A methionine near the end of a helix offered both its side chain and its backbone to a nanobody at this site on methylated-DNA--protein-cysteine methyltransferase, a DNA repair enzyme, here from the Patescibacteria group. All structures and binding effects described were calculated, and only experiments could confirm them.

Target sequence: MPRKNKEETRVGFRQLVEEAVRQIPKGQTRSYKEVATMVGCPKGARAVARIMANNYDLSVPCHRVIKSDGRLGGYNRGGERKKREILLAEGWVPGN

Starting nanobody: EVQLVESGGGLVQAGGSLRLSCVASGIISKDYKRAWYRQPPGNERDWVATISDDSAYYADSVKGRFTVSRDNAKNTLYLQMNSLEPEDTATYYCWDLNNRIWGQGTLVTVSS

Co-folded model of the target and the binder:
């Protein structure tokens, strides 16, 4: 979704995405498309992925957001291997 | 400030229906986005549905059984829950995405 959509200018699409991601329980994951849907912008998966890739706020658990096919994708603080380690430590069960 | 109050929860048999309400008070943004979340006993909150403008989106587990709607004249969001299952037992929360405000929740118990 383009950032110039007027519905996003008041609160900021990034802020909505960050709040939705904060609600993902420890040990669970959501896809980028699911997060976009949760904030009412189902076509915004690529924008969600970009926000997660650029997230440095530790209160936003971006490691819990993965690809729709179950692959982990990247992680800006250690790549896929580190992302997997964090998820497993949180109780995540691979393949779900 | 914006406040949200949920109501309509209760005890219902499996297969039954229930309608929840979420009444908002205070200044309401025209960029209205609201969501329902639920917290099953012993678990954390999980997303149920979101309404944005005239479009509604649902978690897979409730799709086809639950419907969100709104009455802007009453500043009220509704969650119509049909074909209820014991797994739907939870405290249901209304969430205002723009103001980042939660309601206090309303308990739904579905008995078998």
């Amino acid at each position: 979704m383009p950032r110039k959509n007027k519905e996003e200018t008041r609160v900021g699409f990034r802020q909505l995405v960050e709040e939705a991601v904060r609600q993902i329980p420890k040990g669970q994951t959501r896809s980028y498309k699911e997060v976009a849907t949760m904030v009412g912008c189902p076509k915004g998966a690529r924008a969600v992925a970009r926000i997660m890739a650029n997230n440095y706020d530790l209160s936003v658990p971006c490691h819990r957001v993965i690809k729709s096919d179950g692959r982990l994708g990247g992680y800006n603080r250690g790549g896929e291997r580190k992302k997997r380690e964090i998820l497993l430590a949180e109780g995540w069960v691979p393949g779900n | 400030e914006v406040q949200l109050v949920e109501s309509g929860g209760g005890l219902v048999q499996a297969g039954g229906s229930l309608r929840l309400s979420c009444v908002a008070s205070g200044i309401i943004s025209k960029d209205y986005k609201r969501a329902w979340y639920r917290q099953p006993p012993g678990n954390e909150r999980d997303w149920v549905a979101t309404i944005s403008d005239d479009s509604a989106y649902y978690a897979d587990s409730v799709k086809g059984r639950f419907t969100v709607s709104r009455d802007n004249a009453k500043n009220t969001l509704y969650l119509q829950m049909n074909s209820l299952e014991p797994e739907d037992t939870a405290t249901y929360y209304c969430w205002d995405l723009n103001n980042r405000i939660w309601g206090q929740g309303t308990l739904v118990t579905v008995s078998s």

Numbering runs sequentially along each chain, without an antibody scheme. The methionine, target M38, lay against binder W47 and T50, with T50 hydrogen bonding to its backbone. Binder Y57 covered target T37, G40 and P42. In CDR3, W95 and R100 met target E19, while L97 rested on target V39. Framework D46 formed a salt bridge with target R30. All mutations below were in the nanobody.

S29A, in CDR1, left predicted binding about the same. Neither serine nor alanine touched the target consistently, so the hydroxyl seemed to matter little. The starting design remained the running best.

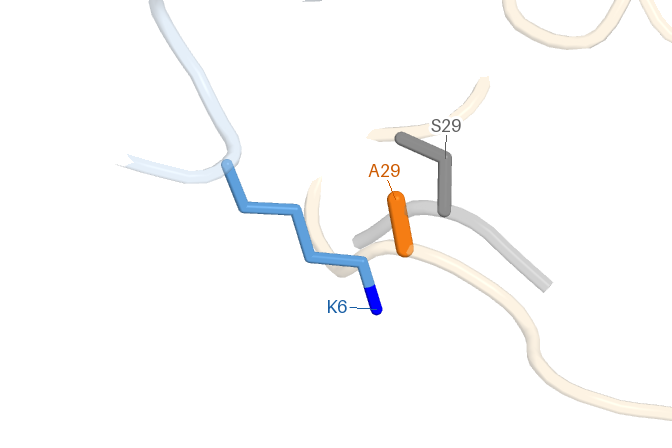
S29A near target K6, with the old side chain gray, the new one orange and target residues blue. Each close-up shows one of several predicted models, with close polar atoms joined by dashes; the text goes by what most predictions agree on, which may be fewer bonds.

D31S/L97P came out far behind in the prediction, with no reliable binding arrangement. D31 in CDR1 had made no lasting contact, whereas L97 had rested on target V39. Proline may have removed that packing and constrained CDR3, though the mutations were not separated.

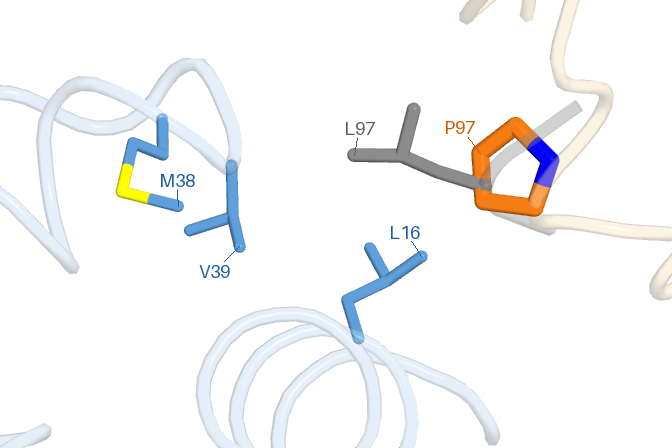
L97P beside target L16, M38 and V39.

With I28G/K33H/R100L, predicted binding was stronger. Position 28 in CDR1 stayed clear of the target, and H33 gave up the lysine's contact with target L16, only grazing target R10. R100 had paired with target E19 but also sat near the positive target R22. Leucine instead packed against target L16 and E19, and binder W95 now reached L16 too. Nonpolar packing may have suited this helix better than mixed charges, but no single mutation could be credited. All three were carried forward.

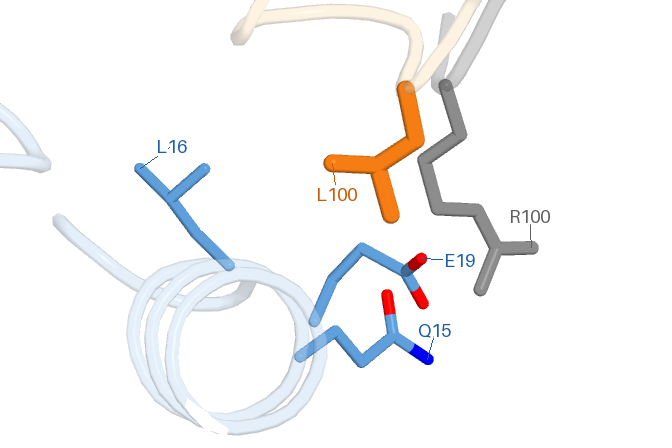
R100L beside target Q15, L16 and E19.

L100M made predicted binding much weaker than in the new running best. Leucine had lain against target L16 and E19, and the methionine design had no dependable placement. Both residues are hydrophobic, so leucine's branched shape probably mattered.

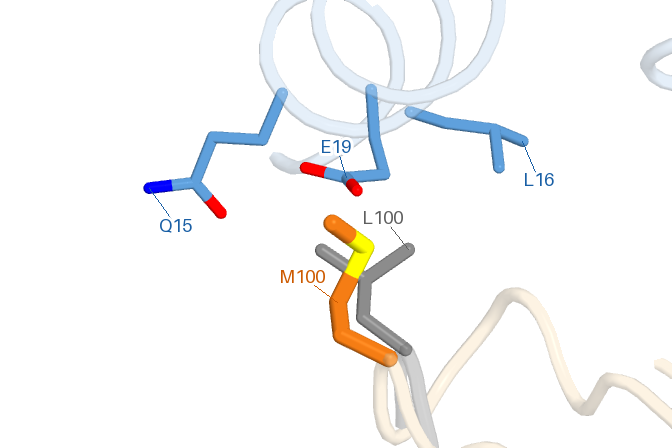
L100M overlaid on the earlier pose, with target Q15, L16 and E19.

L97F also fell far behind in the prediction. Leucine had bridged target L16 and V39, and no convincing complex emerged with phenylalanine. A rigid ring may have been too large for the space between them.

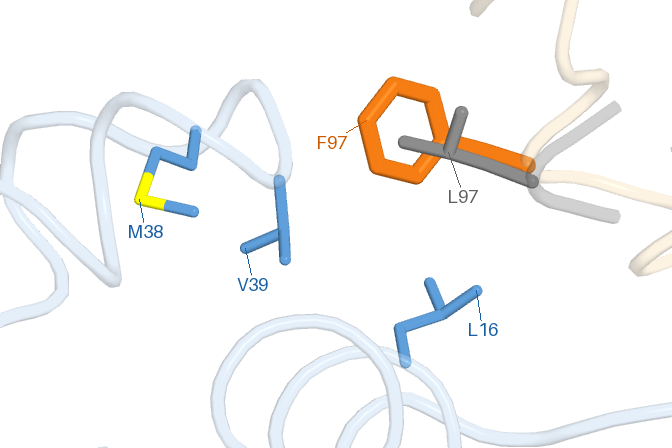
L97F beside target L16, M38 and V39.

For D31N/T50I/W95Y, predicted binding was far weaker and the placement uncertain. D31 had no regular partner, but T50 in CDR2 had hydrogen bonded to the target M38 backbone, which an isoleucine side chain cannot do. Tyrosine also shrank the ring that had covered target L16, E19 and A20. Either loss could have contributed.

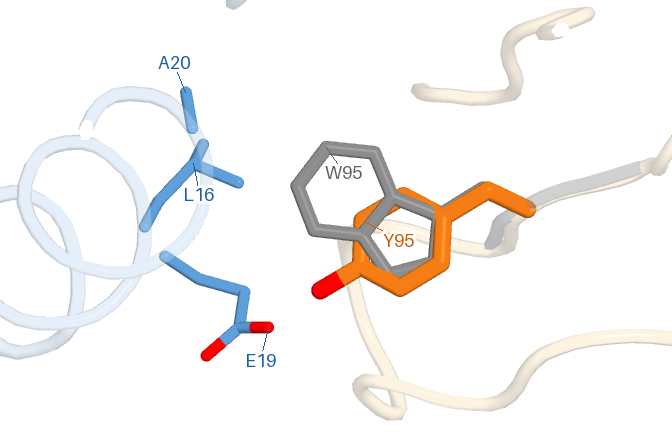
W95Y overlaid on the earlier pose, with target L16, E19 and A20.

Y57R, in CDR2, put the design well behind in the prediction. Tyrosine had spread over target T37, G40 and P42, and with arginine the nanobody found no clear position. Glycine and proline offer a shallow, uncharged surface that plausibly favored a flat ring over a flexible charged chain.

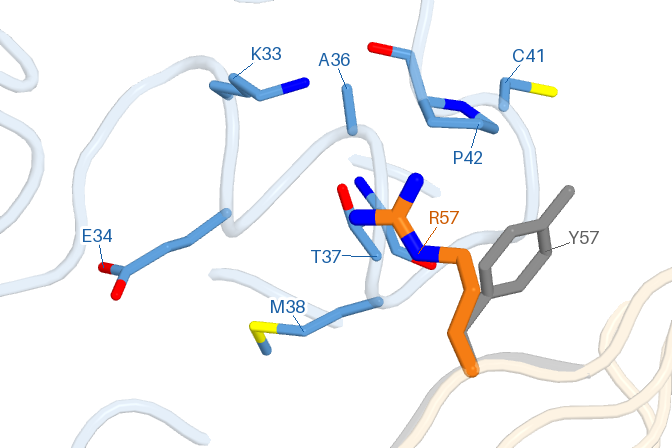
Y57R overlaid on the earlier pose, with target residues including T37, M38 and P42.

D31N/W95R/L97F gave much weaker predicted binding, again without a trustworthy complex. Arginine replaced the ring lying on target L16, E19 and A20, and any attraction to E19 did not rescue the design. Since L97F had been very costly alone, the other two mutations could not be judged.

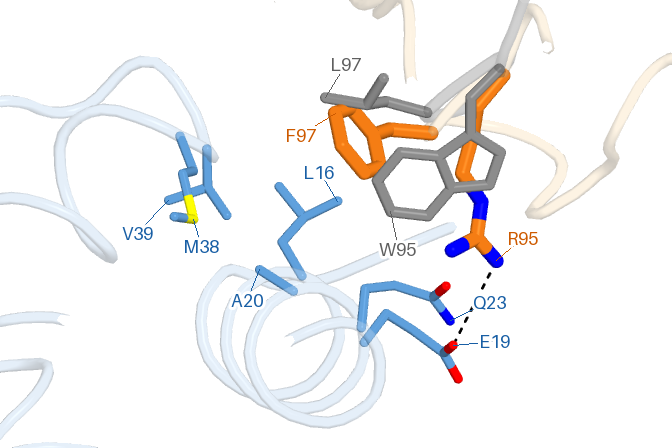
W95R and L97F with target residues including L16, E19, A20 and V39.

S52K, in CDR2, came out ahead in the prediction. Serine had only brushed target G40, while lysine lay along both G40 and C41, suggesting that extra reach helped. Binder W47 also gained contact with target T37. The gain came despite binder L100 leaving target L16 and binder D60 approaching the similarly charged target E34. This became the running best.

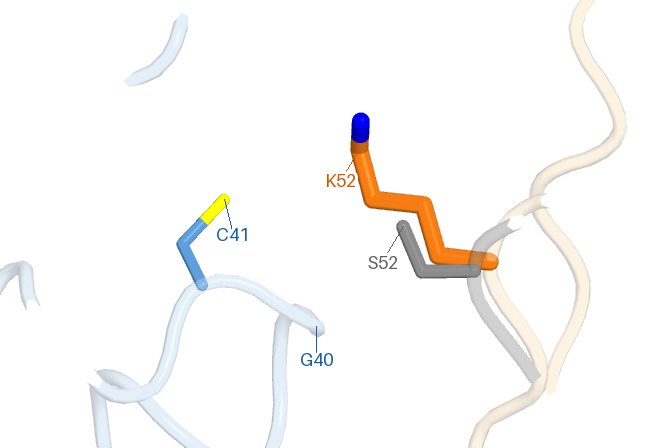
S52K beside target G40 and C41.

Predicted binding dropped sharply with T50S/Y57R/L100I, and no credible arrangement was found. The mutations affected the hydrogen bond donor to target M38, the ring over target T37, G40 and P42, and the leucine then touching target V11. Y57R had already been damaging alone, so the cost of the two subtler changes stayed unknown.

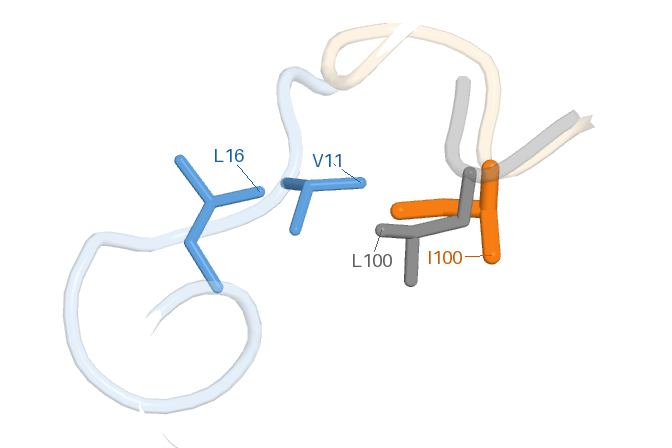
L100I overlaid on the earlier pose, with target V11 and L16.

K52R/N99R strengthened predicted binding. R52 kept the contact with target G40 but not C41. In CDR3, N99 had skimmed target V11, and its replacement sat near target R10, a pairing of like charges. Neither change explained the gain directly. Elsewhere, binder N98 formed a backbone-to-backbone hydrogen bond with target V11, binder R45 hydrogen bonded to target Q23, and binder W95 packed against target A20. The nanobody may simply have seated better. Both mutations were kept in the running best.

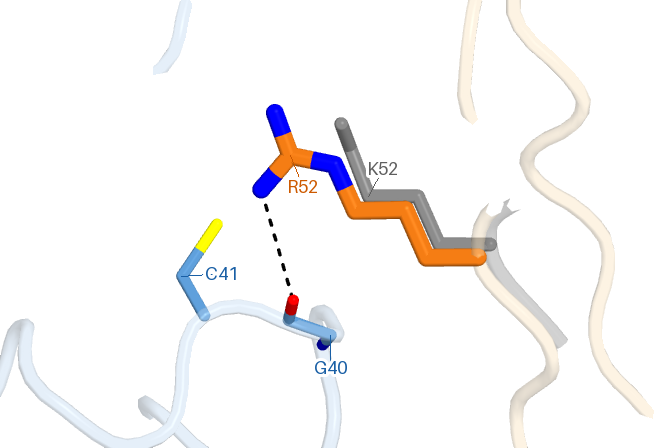
K52R beside target G40 and C41.

L100F finished far behind in the prediction. Phenylalanine touched the same target residues as leucine: V11, Q15, L16 and E19. However, binder W95 lost target L16 and A20, and the bond from binder R45 to target Q23 disappeared. The bulkier ring apparently kept its own contacts at the expense of others.

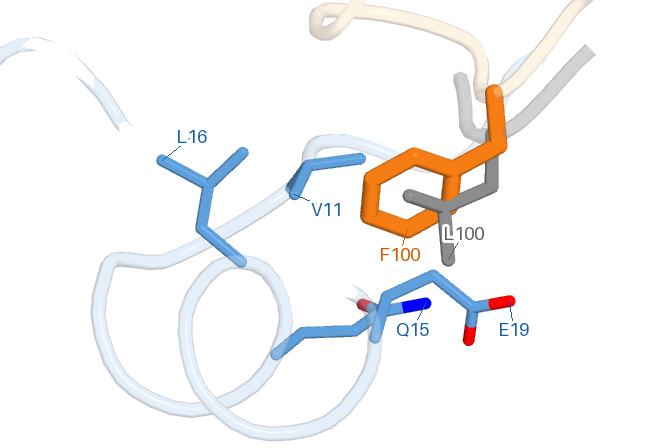
L100F beside target V11, Q15, L16 and E19.

With R52Y/Y57D, predicted binding was much weaker and the complex poorly defined. Both original residues had lain on target G40, with Y57 also covering T37 and P42. A short, charged aspartate probably could not replace that cover, and a tyrosine at 52 did not make up for it.

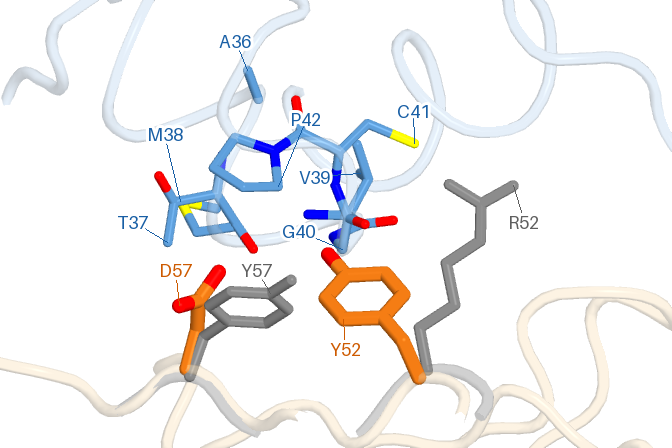
R52Y and Y57D overlaid on the earlier pose, with target residues including T37, G40 and P42.

K30A/R52L/L97I trailed by a wide margin in the prediction and yielded no reliable placement. K30 in CDR1 had only grazed target R10, R52 had lain on target G40, and L97 had spanned target L16 and V39. Isoleucine branches closer to the backbone and may have fitted that gap poorly, but its effect was not isolated.

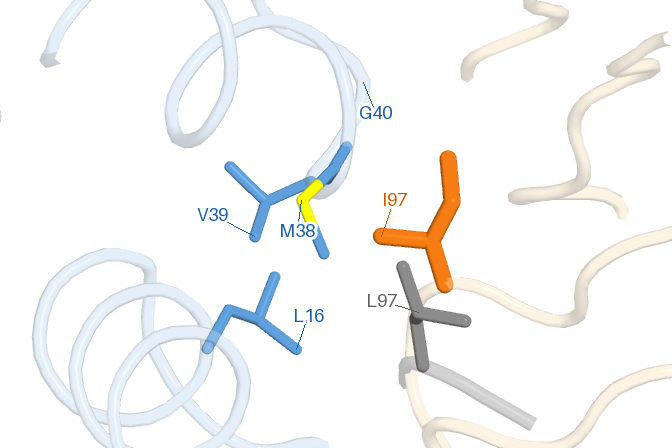
L97I beside target L16, M38, V39 and G40.

W95Y alone weakened predicted binding. Tryptophan had covered target L16, E19 and A20, whereas tyrosine scarcely reached E19, and binder L100 lost target L16 as well. The larger indole ring seemed necessary to cover this helix face and support its neighbor.

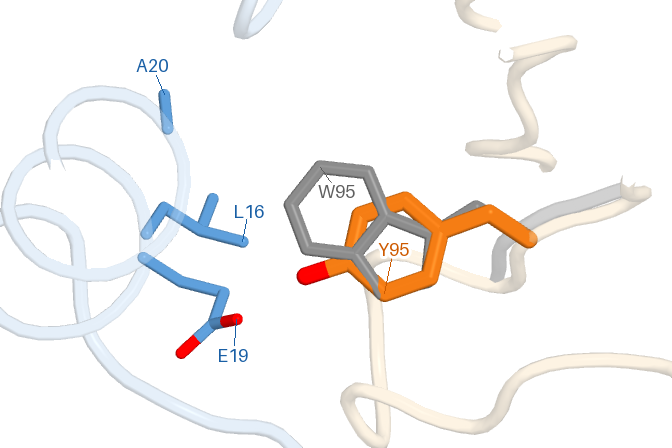
W95Y beside target L16, E19 and A20.

D31T/L100I landed far behind in the prediction. In the running best, D31 had come to form a salt bridge with target R10, which threonine could not keep. Isoleucine retained target V11, L16 and E19 but lost Q15, and binder R45 no longer bonded to target Q23. Lost charge pairing and altered shape were both plausible causes.

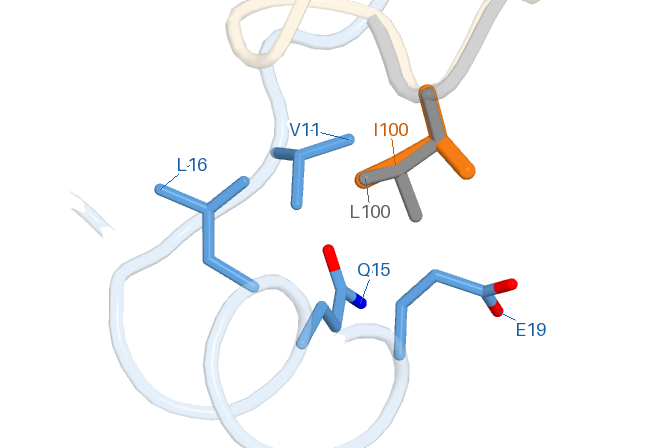
L100I beside target V11, Q15, L16 and E19.

R52N made no appreciable difference to predicted binding. Asparagine exchanged arginine's packing on target G40 for a hydrogen bond to its backbone. This suggested that engaging G40 mattered more than carrying a positive charge. The running best kept R52.

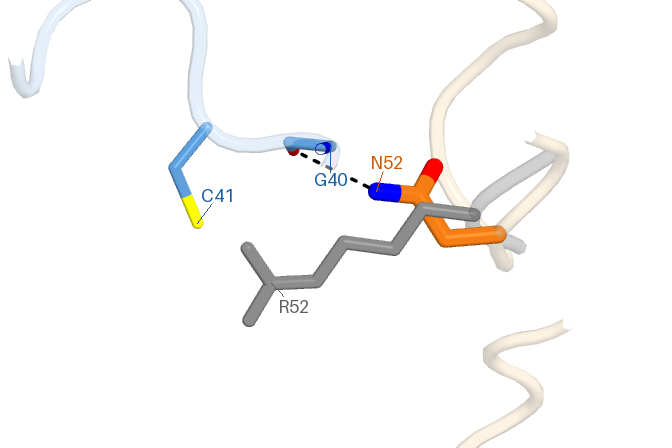
R52N beside target G40 and C41.

H33Y/R99N left predicted binding far weaker. H33 had by then formed a hydrogen bond to the target V39 backbone, which tyrosine kept while adding packing on target L16 and V39. N99 removed the like-charge pairing with target R10. Both looked favorable locally, yet binder D31 lost target R10, binder R52 lost target G40, and binder W95 lost target A20. Either mutation may have shifted the nanobody's seating.

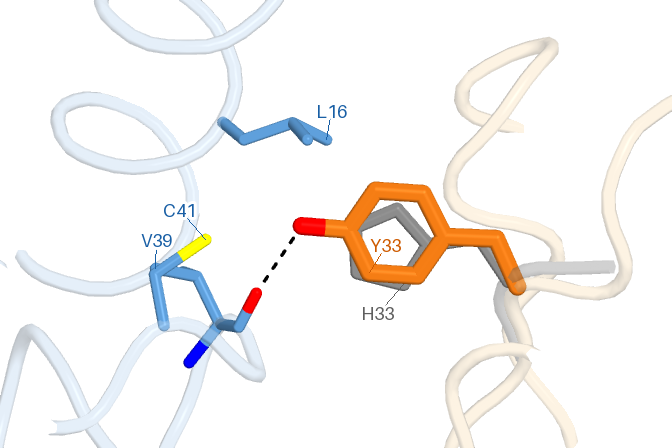
H33Y with target L16, V39 and C41, the old binder overlaid on the new pose.

The best design overall carried I28G/K33H/S52R/N99R/R100L. It came out far ahead of the start in the prediction, with a confidently modelled interface.

Final nanobody: EVQLVESGGGLVQAGGSLRLSCVASGIGSKDYHRAWYRQPPGNERDWVATIRDDSAYYADSVKGRFTVSRDNAKNTLYLQMNSLEPEDTATYYCWDLNRLIWGQGTLVTVSS

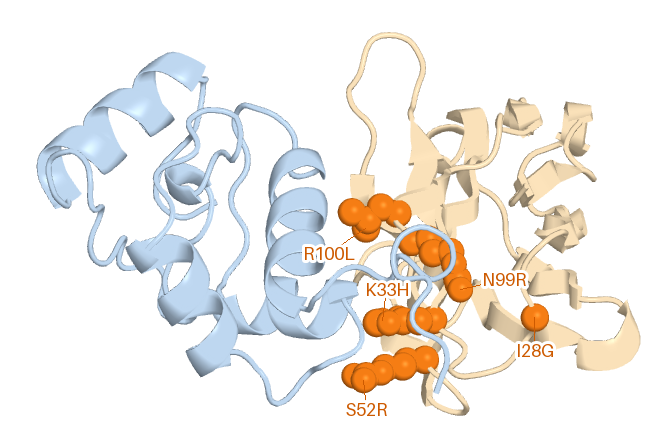
The final complex, with the target pale blue, the binder pale orange and side chains that differ from the start as orange spheres.

The predictions favored closely fitted hydrophobic side chains on the target helix bearing L16, E19 and A20: tryptophan at binder position 95 and leucines at 97 and 100. Around target T37 to P42, they favored an aromatic at binder 57 and a residue at 52 able to engage G40, whether lysine, arginine or asparagine. Binder T50 and H33 supplied hydrogen bonds to this stretch of backbone, and binder D31 and D46 paired with target R10 and R30, though none was tested alone. Binder W47 on target M38, and binder Y37, R45 and W102 around target Q23, formed framework contacts that were never mutated. The predictions argued against a smaller ring at binder 95, bulky rings at 97 or 100, methionine at 100 and charge at 57. Even conservative hydrophobic swaps were costly, and added local contact was a poor guide when contacts elsewhere gave way.